# Design review: a nanobody against the ribonuclease P protein

The starting design was a nanobody (VHH) that sat across helices and a strand edge of the ribonuclease P protein component from Hydrogenimonas. All structures and outcomes here were computed, and no affinity was measured.

Target sequence: MHFESLKRTADFNRVYKSNKRWHDKAFVLFAVPSKKGYGVGFVASKKIGNAVKRARAKRRLRALFLKMAPTLKKGEYVLVAKPPVLELPFSELEKAFNRAIKRLDIGQ

Starting nanobody: QLQLVESGGGLVQAGGSLRLSCTASGSVNAMGWFRQGPGKEREFVAVIEVDDGTTYYVDSVKGRFTISRDNAKNTLYLQMNSLKSEDTAVYYCAAIANGAFGRIYWGKGTRVTVSS

The predicted pose of the binder on its target:
Amino acid sequence: MHFESLKRTADFNRVYKSNKRWHDKAFVLFAVPSKKGYGVGFVASKKIGNAVKRARAKRRLRALFLKMAPTLKKGEYVLVAKPPVLELPFSELEKAFNRAIKRLDIGQ
Amino acid sequence: QLQLVESGGGLVQAGGSLRLSCTASGSVNAMGWFRQGPGKEREFVAVIEVDDGTTYYVDSVKGRFTISRDNAKNTLYLQMNSLKSEDTAVYYCAAIANGAFGRIYWGKGTRVTVSS
């Protein structure tokens, strides 16, 4: 166990404990308000597929998050991939994220 | 910790071109360009994934702007062609730092003014 590993676990645990969570078919979004700016983690489990598929899922969610970041309140976020994230058109991922923003009241 | 330094802004006539640059001081997973026009909120322009070069653009700039990256120089570019007065804005570089839980960093911005 090393200092860097412990910090990352604590960051994810802090966000997972949040009451602000939204389940979409393409991902699950967790959010925790923070005045320190924007932090984000991306998770793709073996349920997504092999390492190539997991990397692709994370890349798609990362691009999506960065695109939407100006519309978000400051906070810490975790996006957990679900299998449909691999194949849905990016425009559908954008619509899904916008629904999450409204439902969780995390827009600015 | 991670620093983003933009350059390349300036005054240009409508129909003209500019190329913006942004150098990152450390390892990043994704980089993008955003802009804030007078009296407007900051908006997305384009993003590029570092690993495979996949890009996404806002519709209003498709066909006119090209985002690219020089991995060896850790530098992001935005080639802006066929500029319009509506493109007048402060352009910001943004990045997600490399790591499992990454912070988002923003540059200070570079001003682009498109005159008619």

Numbering is sequential along each chain and follows no antibody scheme.

The binder's CDR3 loop made backbone hydrogen bonds to target Tyr38 and Val40, with its Phe101 between that strand and the helix bearing target Phe12. CDR1, CDR2 and nearby framework residues covered a second helix, including target Arg59, Arg62 and Leu66. Each round began from the best design so far, called the current lead.

## The strand edge and adjoining pocket

Round 1 made I104L in CDR3, and predicted affinity increased. Leucine kept the backbone hydrogen bond and packing with target Tyr38 but gave up Phe65, while binder Ile96 lost target Phe42. These losses did not explain the gain. Leu104 was carried forward.

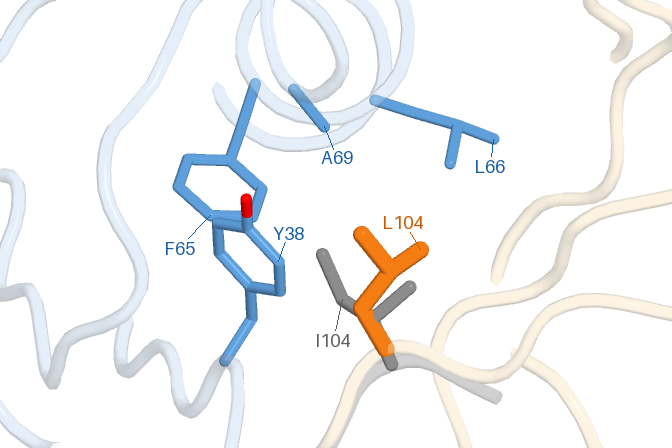
I104L, with the old side chain in gray, the new one in orange, and target Tyr38, Phe65, Leu66 and Ala69 in blue. Only one of the repeated predictions is pictured each time, with dashes for its possible hydrogen bonds; the discussion ignores those that don't recur across predictions.

In round 2, F101H gave a far poorer predicted binder and was dropped. Phenylalanine had filled a pocket lined by target Asp11, Phe12, Val15, Gly39 to Gly41 and Glu76. Histidine only grazed the rim, probably because its polar ring suited the hydrophobic interior poorly.

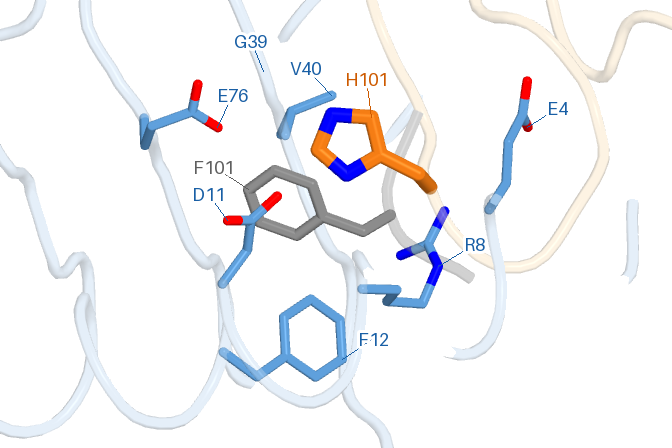
F101H among target Arg8, Asp11, Phe12, Val40 and Glu76.

## The arginine-rich helix and neighbouring strand

Round 3 tried E49N at the start of CDR2, which was computed to be favorable and was kept. A salt bridge to target Arg62 became a hydrogen bond, contact with Arg59 remained, and binder Val47 took over contact with target Ala63. The shorter side chain may have let the helix settle closer.

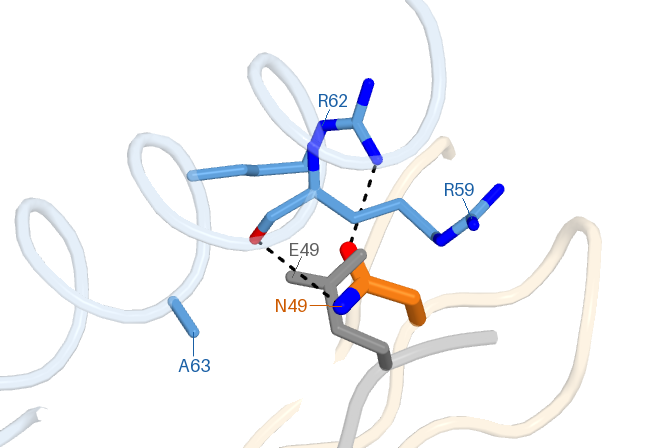
E49N beside target Arg59, Arg62 and Ala63.

G102S, in round 4, left predicted affinity about the same and was not adopted. Both residues joined CDR3 to target Val40 through a backbone hydrogen bond, which needs no particular side chain.

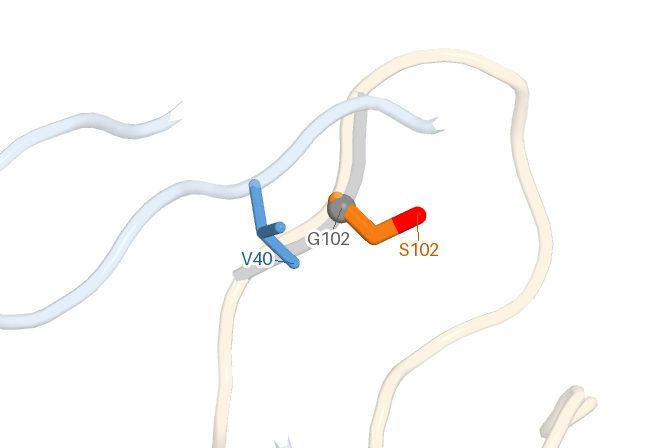
G102S opposite target Val40.

Round 5 combined N29T and A30V in CDR1 with I96L in CDR3, and outperformed the current lead in silico. Both CDR1 positions stayed against target Arg62, and the larger Val30 also reached target Leu66. Leu96 touched target Val40, Phe42 and Phe65, leaving Arg62 and Leu66. Binder Asp51 also gained a salt bridge to target Arg62. Better hydrophobic fit was plausible, but no substitution could be credited alone. All three were retained.

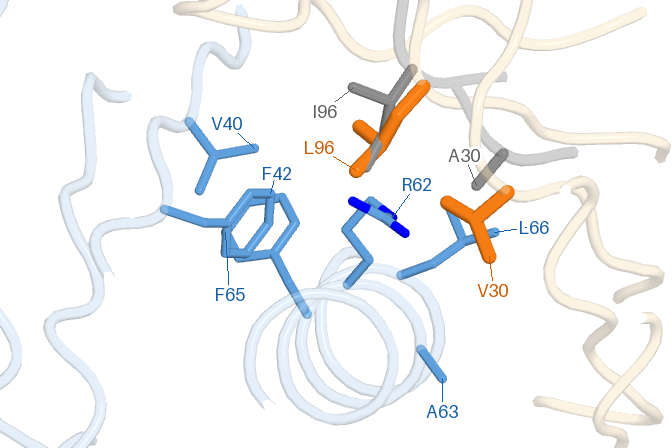
I96L and A30V with target Val40, Phe42, Arg62, Phe65 and Leu66.

## CDR3 and its flanking contacts

With A97D in round 6, the design was about as likely to bind, by the model. Neither residue at this CDR3 position held a steady target contact, and binder Asp51 lost its bridge to target Arg62. The current lead stood.

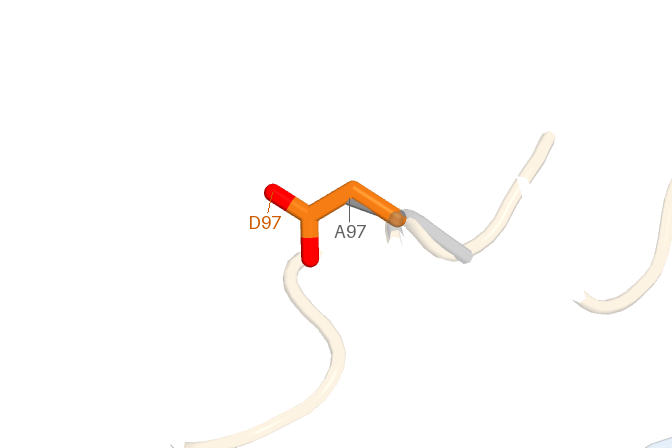
A97D, with no target residue close enough to draw.

Round 7 introduced M31Y, D51W and L104Y, one in each CDR, and predicted affinity decreased. Position 31 remained at the fringe of target Leu66. Trp51 lay against target Arg59 but forfeited the salt bridges to Arg59 and Arg62. Tyr104 kept its backbone bond to target Tyr38 while its ring met Phe65, Leu66 and Ala69. Added bulk or lost charge pairing could have been responsible, and the set was discarded.

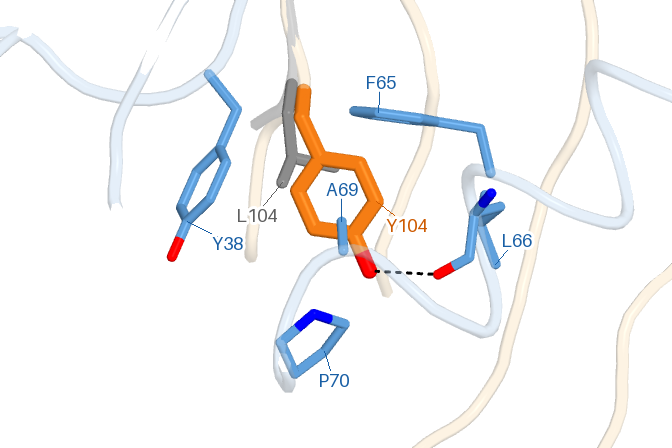
L104Y near target Tyr38, Phe65, Leu66, Ala69 and Pro70.

In round 8, N49D and Y56M around CDR2, with R103A in CDR3, underperformed by a wide margin in silico. Asp49 formed a salt bridge with target Arg59, but Met56 kept only target Phe90, losing Arg60 and Ala63. Ala103 gave up the salt bridge to target Glu76 and lay loosely by the target's N-terminus. Binder Leu96 also left target Val40, suggesting a wider rearrangement. None was kept.

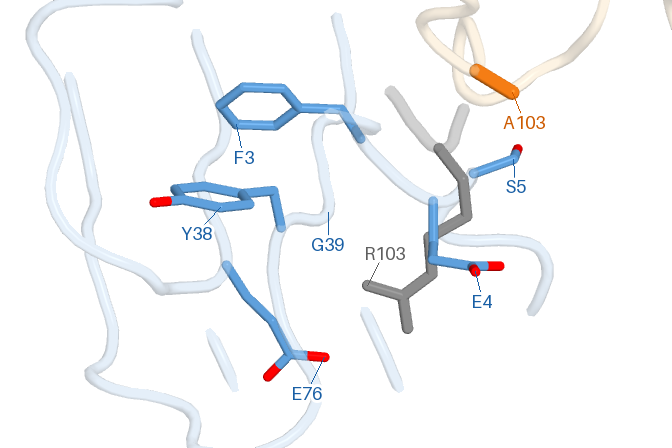
R103A with target Phe3, Glu4, Ser5, Gly39 and Glu76.

## The N-terminal helix

Round 9 tested A100L near the CDR3 tip, which was computed to be roughly neutral and was set aside. Leucine traded alanine's contact with target Arg8 for Thr9 and Phe12, while binder Phe101 picked up Arg8.

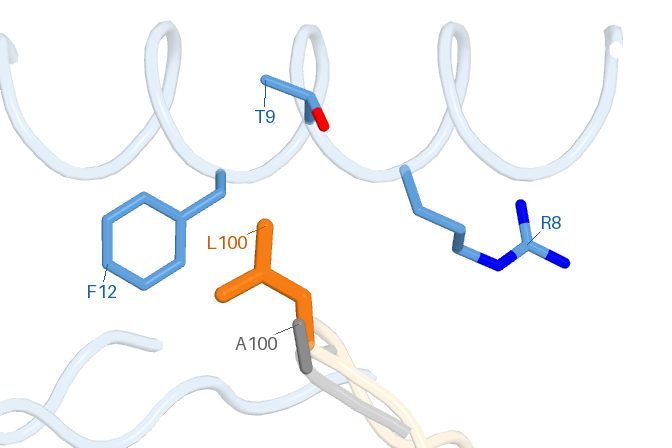
A100L against target Arg8, Thr9 and Phe12.

Round 10 brought A97D, G99P, A100I and G102S together in CDR3 and produced a better predicted binder. Asp97 now formed a salt bridge with target Arg8, and Ile100 spread from Arg8 to Ser5 and Thr9 as well. Binder Asn98 and Phe101 also engaged Arg8. Ser102 preserved the backbone bond to target Val40, while Pro99 made no steady contact but may have stiffened the loop. Since A97D and G102S had each been neutral alone, the gain probably needed the other substitutions or the combination. All four entered the current lead.

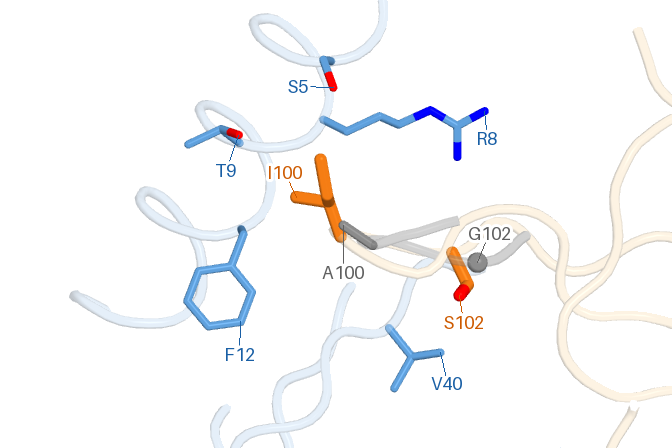
A100I and G102S with target Ser5, Arg8, Thr9, Phe12 and Val40.

## Around target Arg59 and Arg62

The CDR1 reversion V30A, in round 11, performed on a par with the current lead in silico. Alanine kept target Arg62 and lost Leu66, but binder Leu96 reached both, possibly compensating. Val30 stayed.

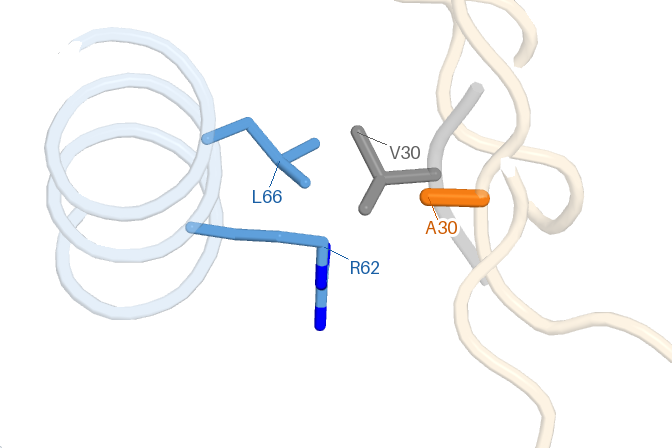
V30A beside target Arg62 and Leu66.

Round 12 placed D51Q in CDR2, and predicted affinity hardly moved. Glutamine lost the salt bridges to target Arg59 and Arg62 and merely brushed Arg59. Such pairs may add little where water competes for the charges. Asp51 remained.

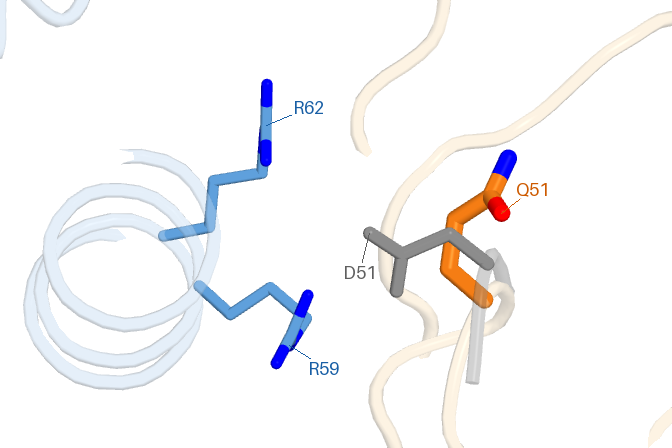
D51Q facing target Arg59 and Arg62.

## The pocket and its rim

In round 13, F101L gave a comparable predicted binder and was not adopted. Leucine no longer reached target Val15 or Gly41, but retained the other pocket contacts, including Phe12 and Val40, and the backbone hydrogen bond to Arg8. Set beside histidine's result in an earlier lead, this suggested that hydrophobicity mattered more than aromaticity.

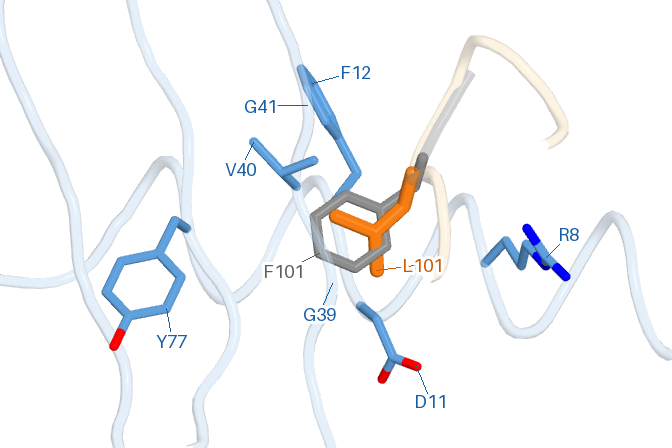
F101L among target Arg8, Asp11, Phe12, Val40 and Gly41.

Round 14 applied I100P, F101T, S102G and L104I, leaving the design far less likely to bind, by the model. CDR3 shifted: Pro100 and Thr101 hydrogen-bonded to target Ser5, and position 101 left the pocket. The backbone bonds to target Val40 and Tyr38 disappeared, as did the salt bridge to Arg8. Gly102 and Ile104 had supported strand pairing at the start, so the small, polar threonine was a plausible cause, though it was not isolated. The set was rejected.

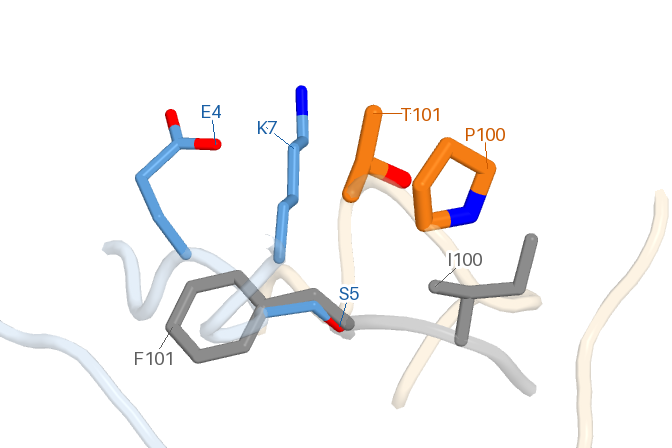
F101T and I100P near target Glu4, Ser5 and Lys7, with the old binder laid onto the new pose.

I100P alone, in round 15, was computed to make little difference. Proline kept target Arg8 while losing Ser5 and Thr9, so it was unlikely to explain the preceding result by itself. Ile100 stayed.

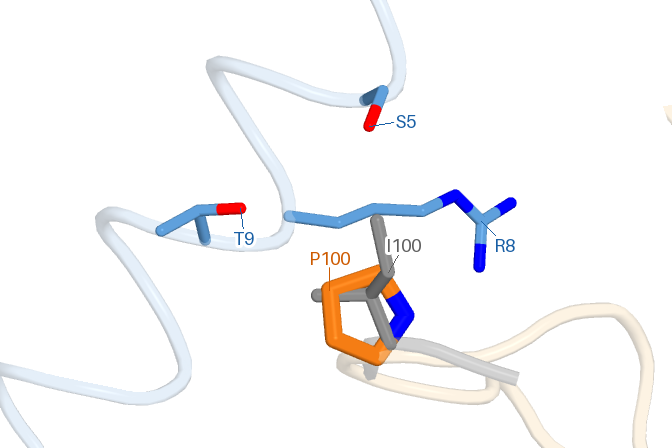
I100P beside target Ser5, Arg8 and Thr9.

Round 16 made R103N in CDR3, which was computed to be unfavorable. Arginine had formed salt bridges with target Asp11 and Glu76, despite lying near the positive Arg8 and Arg14. The short, neutral asparagine made only glancing contacts, and binder Ile100 lost target Ser5 and Thr9. Reach and positive charge appeared useful here, and Arg103 was retained.

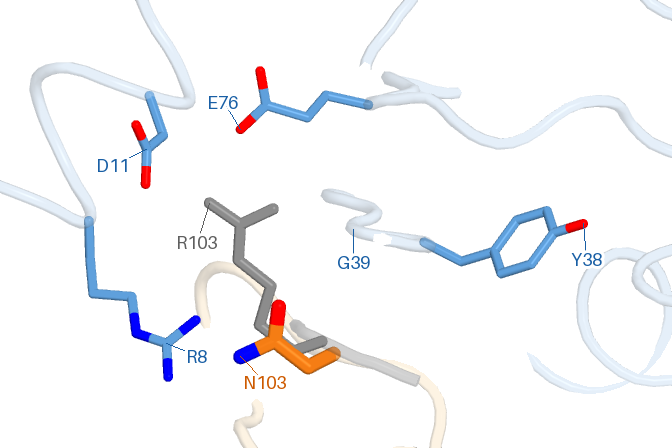
R103N with target Arg8, Asp11, Tyr38, Gly39 and Glu76.

## The edge near target Phe90

In round 17, Y56D beside CDR2 left predicted affinity essentially unchanged. Tyrosine had rested on target Ala63 and Phe90, whereas aspartate only skimmed Lys67 and Phe90, suggesting that this packing was dispensable. The current lead kept Tyr56.

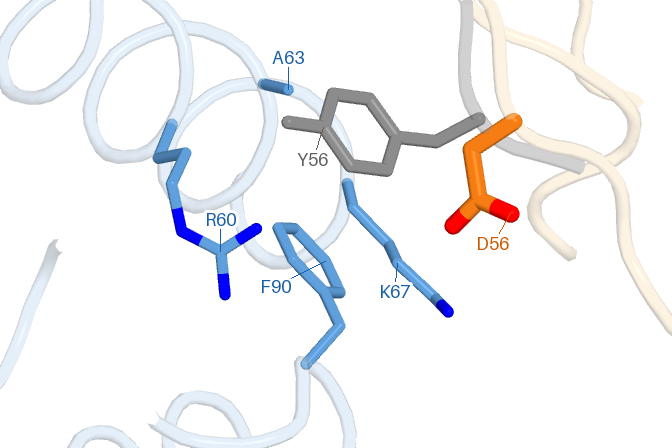
Y56D near target Arg60, Ala63, Lys67 and Phe90.

## The whole interface

The best design came from round 10 and was a far better predicted binder than the start, with a confidently modelled interface. It carried N29T, A30V, E49N, I96L, A97D, G99P, A100I, G102S and I104L.

Final nanobody: QLQLVESGGGLVQAGGSLRLSCTASGSVTVMGWFRQGPGKEREFVAVINVDDGTTYYVDSVKGRFTISRDNAKNTLYLQMNSLKSEDTAVYYCAALDNPIFSRLYWGKGTRVTVSS

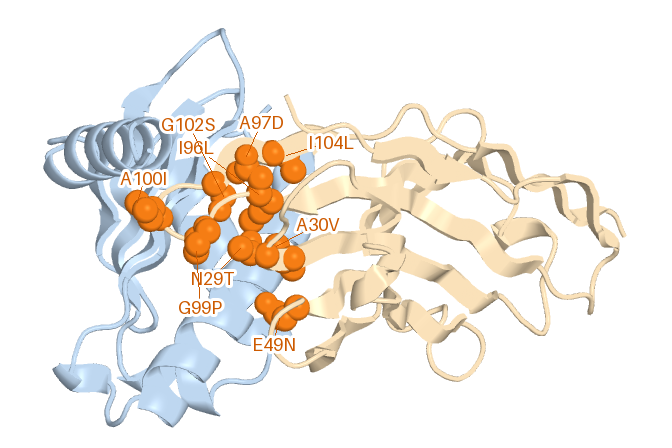
The final complex, with the target pale blue, the binder pale orange and side chains that differ from the start as orange spheres.

The predictions favored a CDR3 that paired its backbone at 102 and 104 with target Val40 and Tyr38, with glycine or serine at 102 and leucine preferred to isoleucine at 104. They also favored a sizeable hydrophobic residue at 101, phenylalanine or leucine, and arginine at 103 to reach target Asp11 and Glu76.

Against the arginine-rich helix, the model preferred asparagine to glutamate at binder position 49. Aliphatic residues at 30 and 96 covered the nearby hydrophobic surface, and Asp97 and Ile100 engaged target Arg8, though these substitutions improved predictions only within groups. Binder positions 30, 51, 56 and 100 each tolerated change. The predictions argued against polar residues at 101, short neutral ones at 103, the bulky combination at 31, 51 and 104, and changes that pulled CDR3 off the target's strand.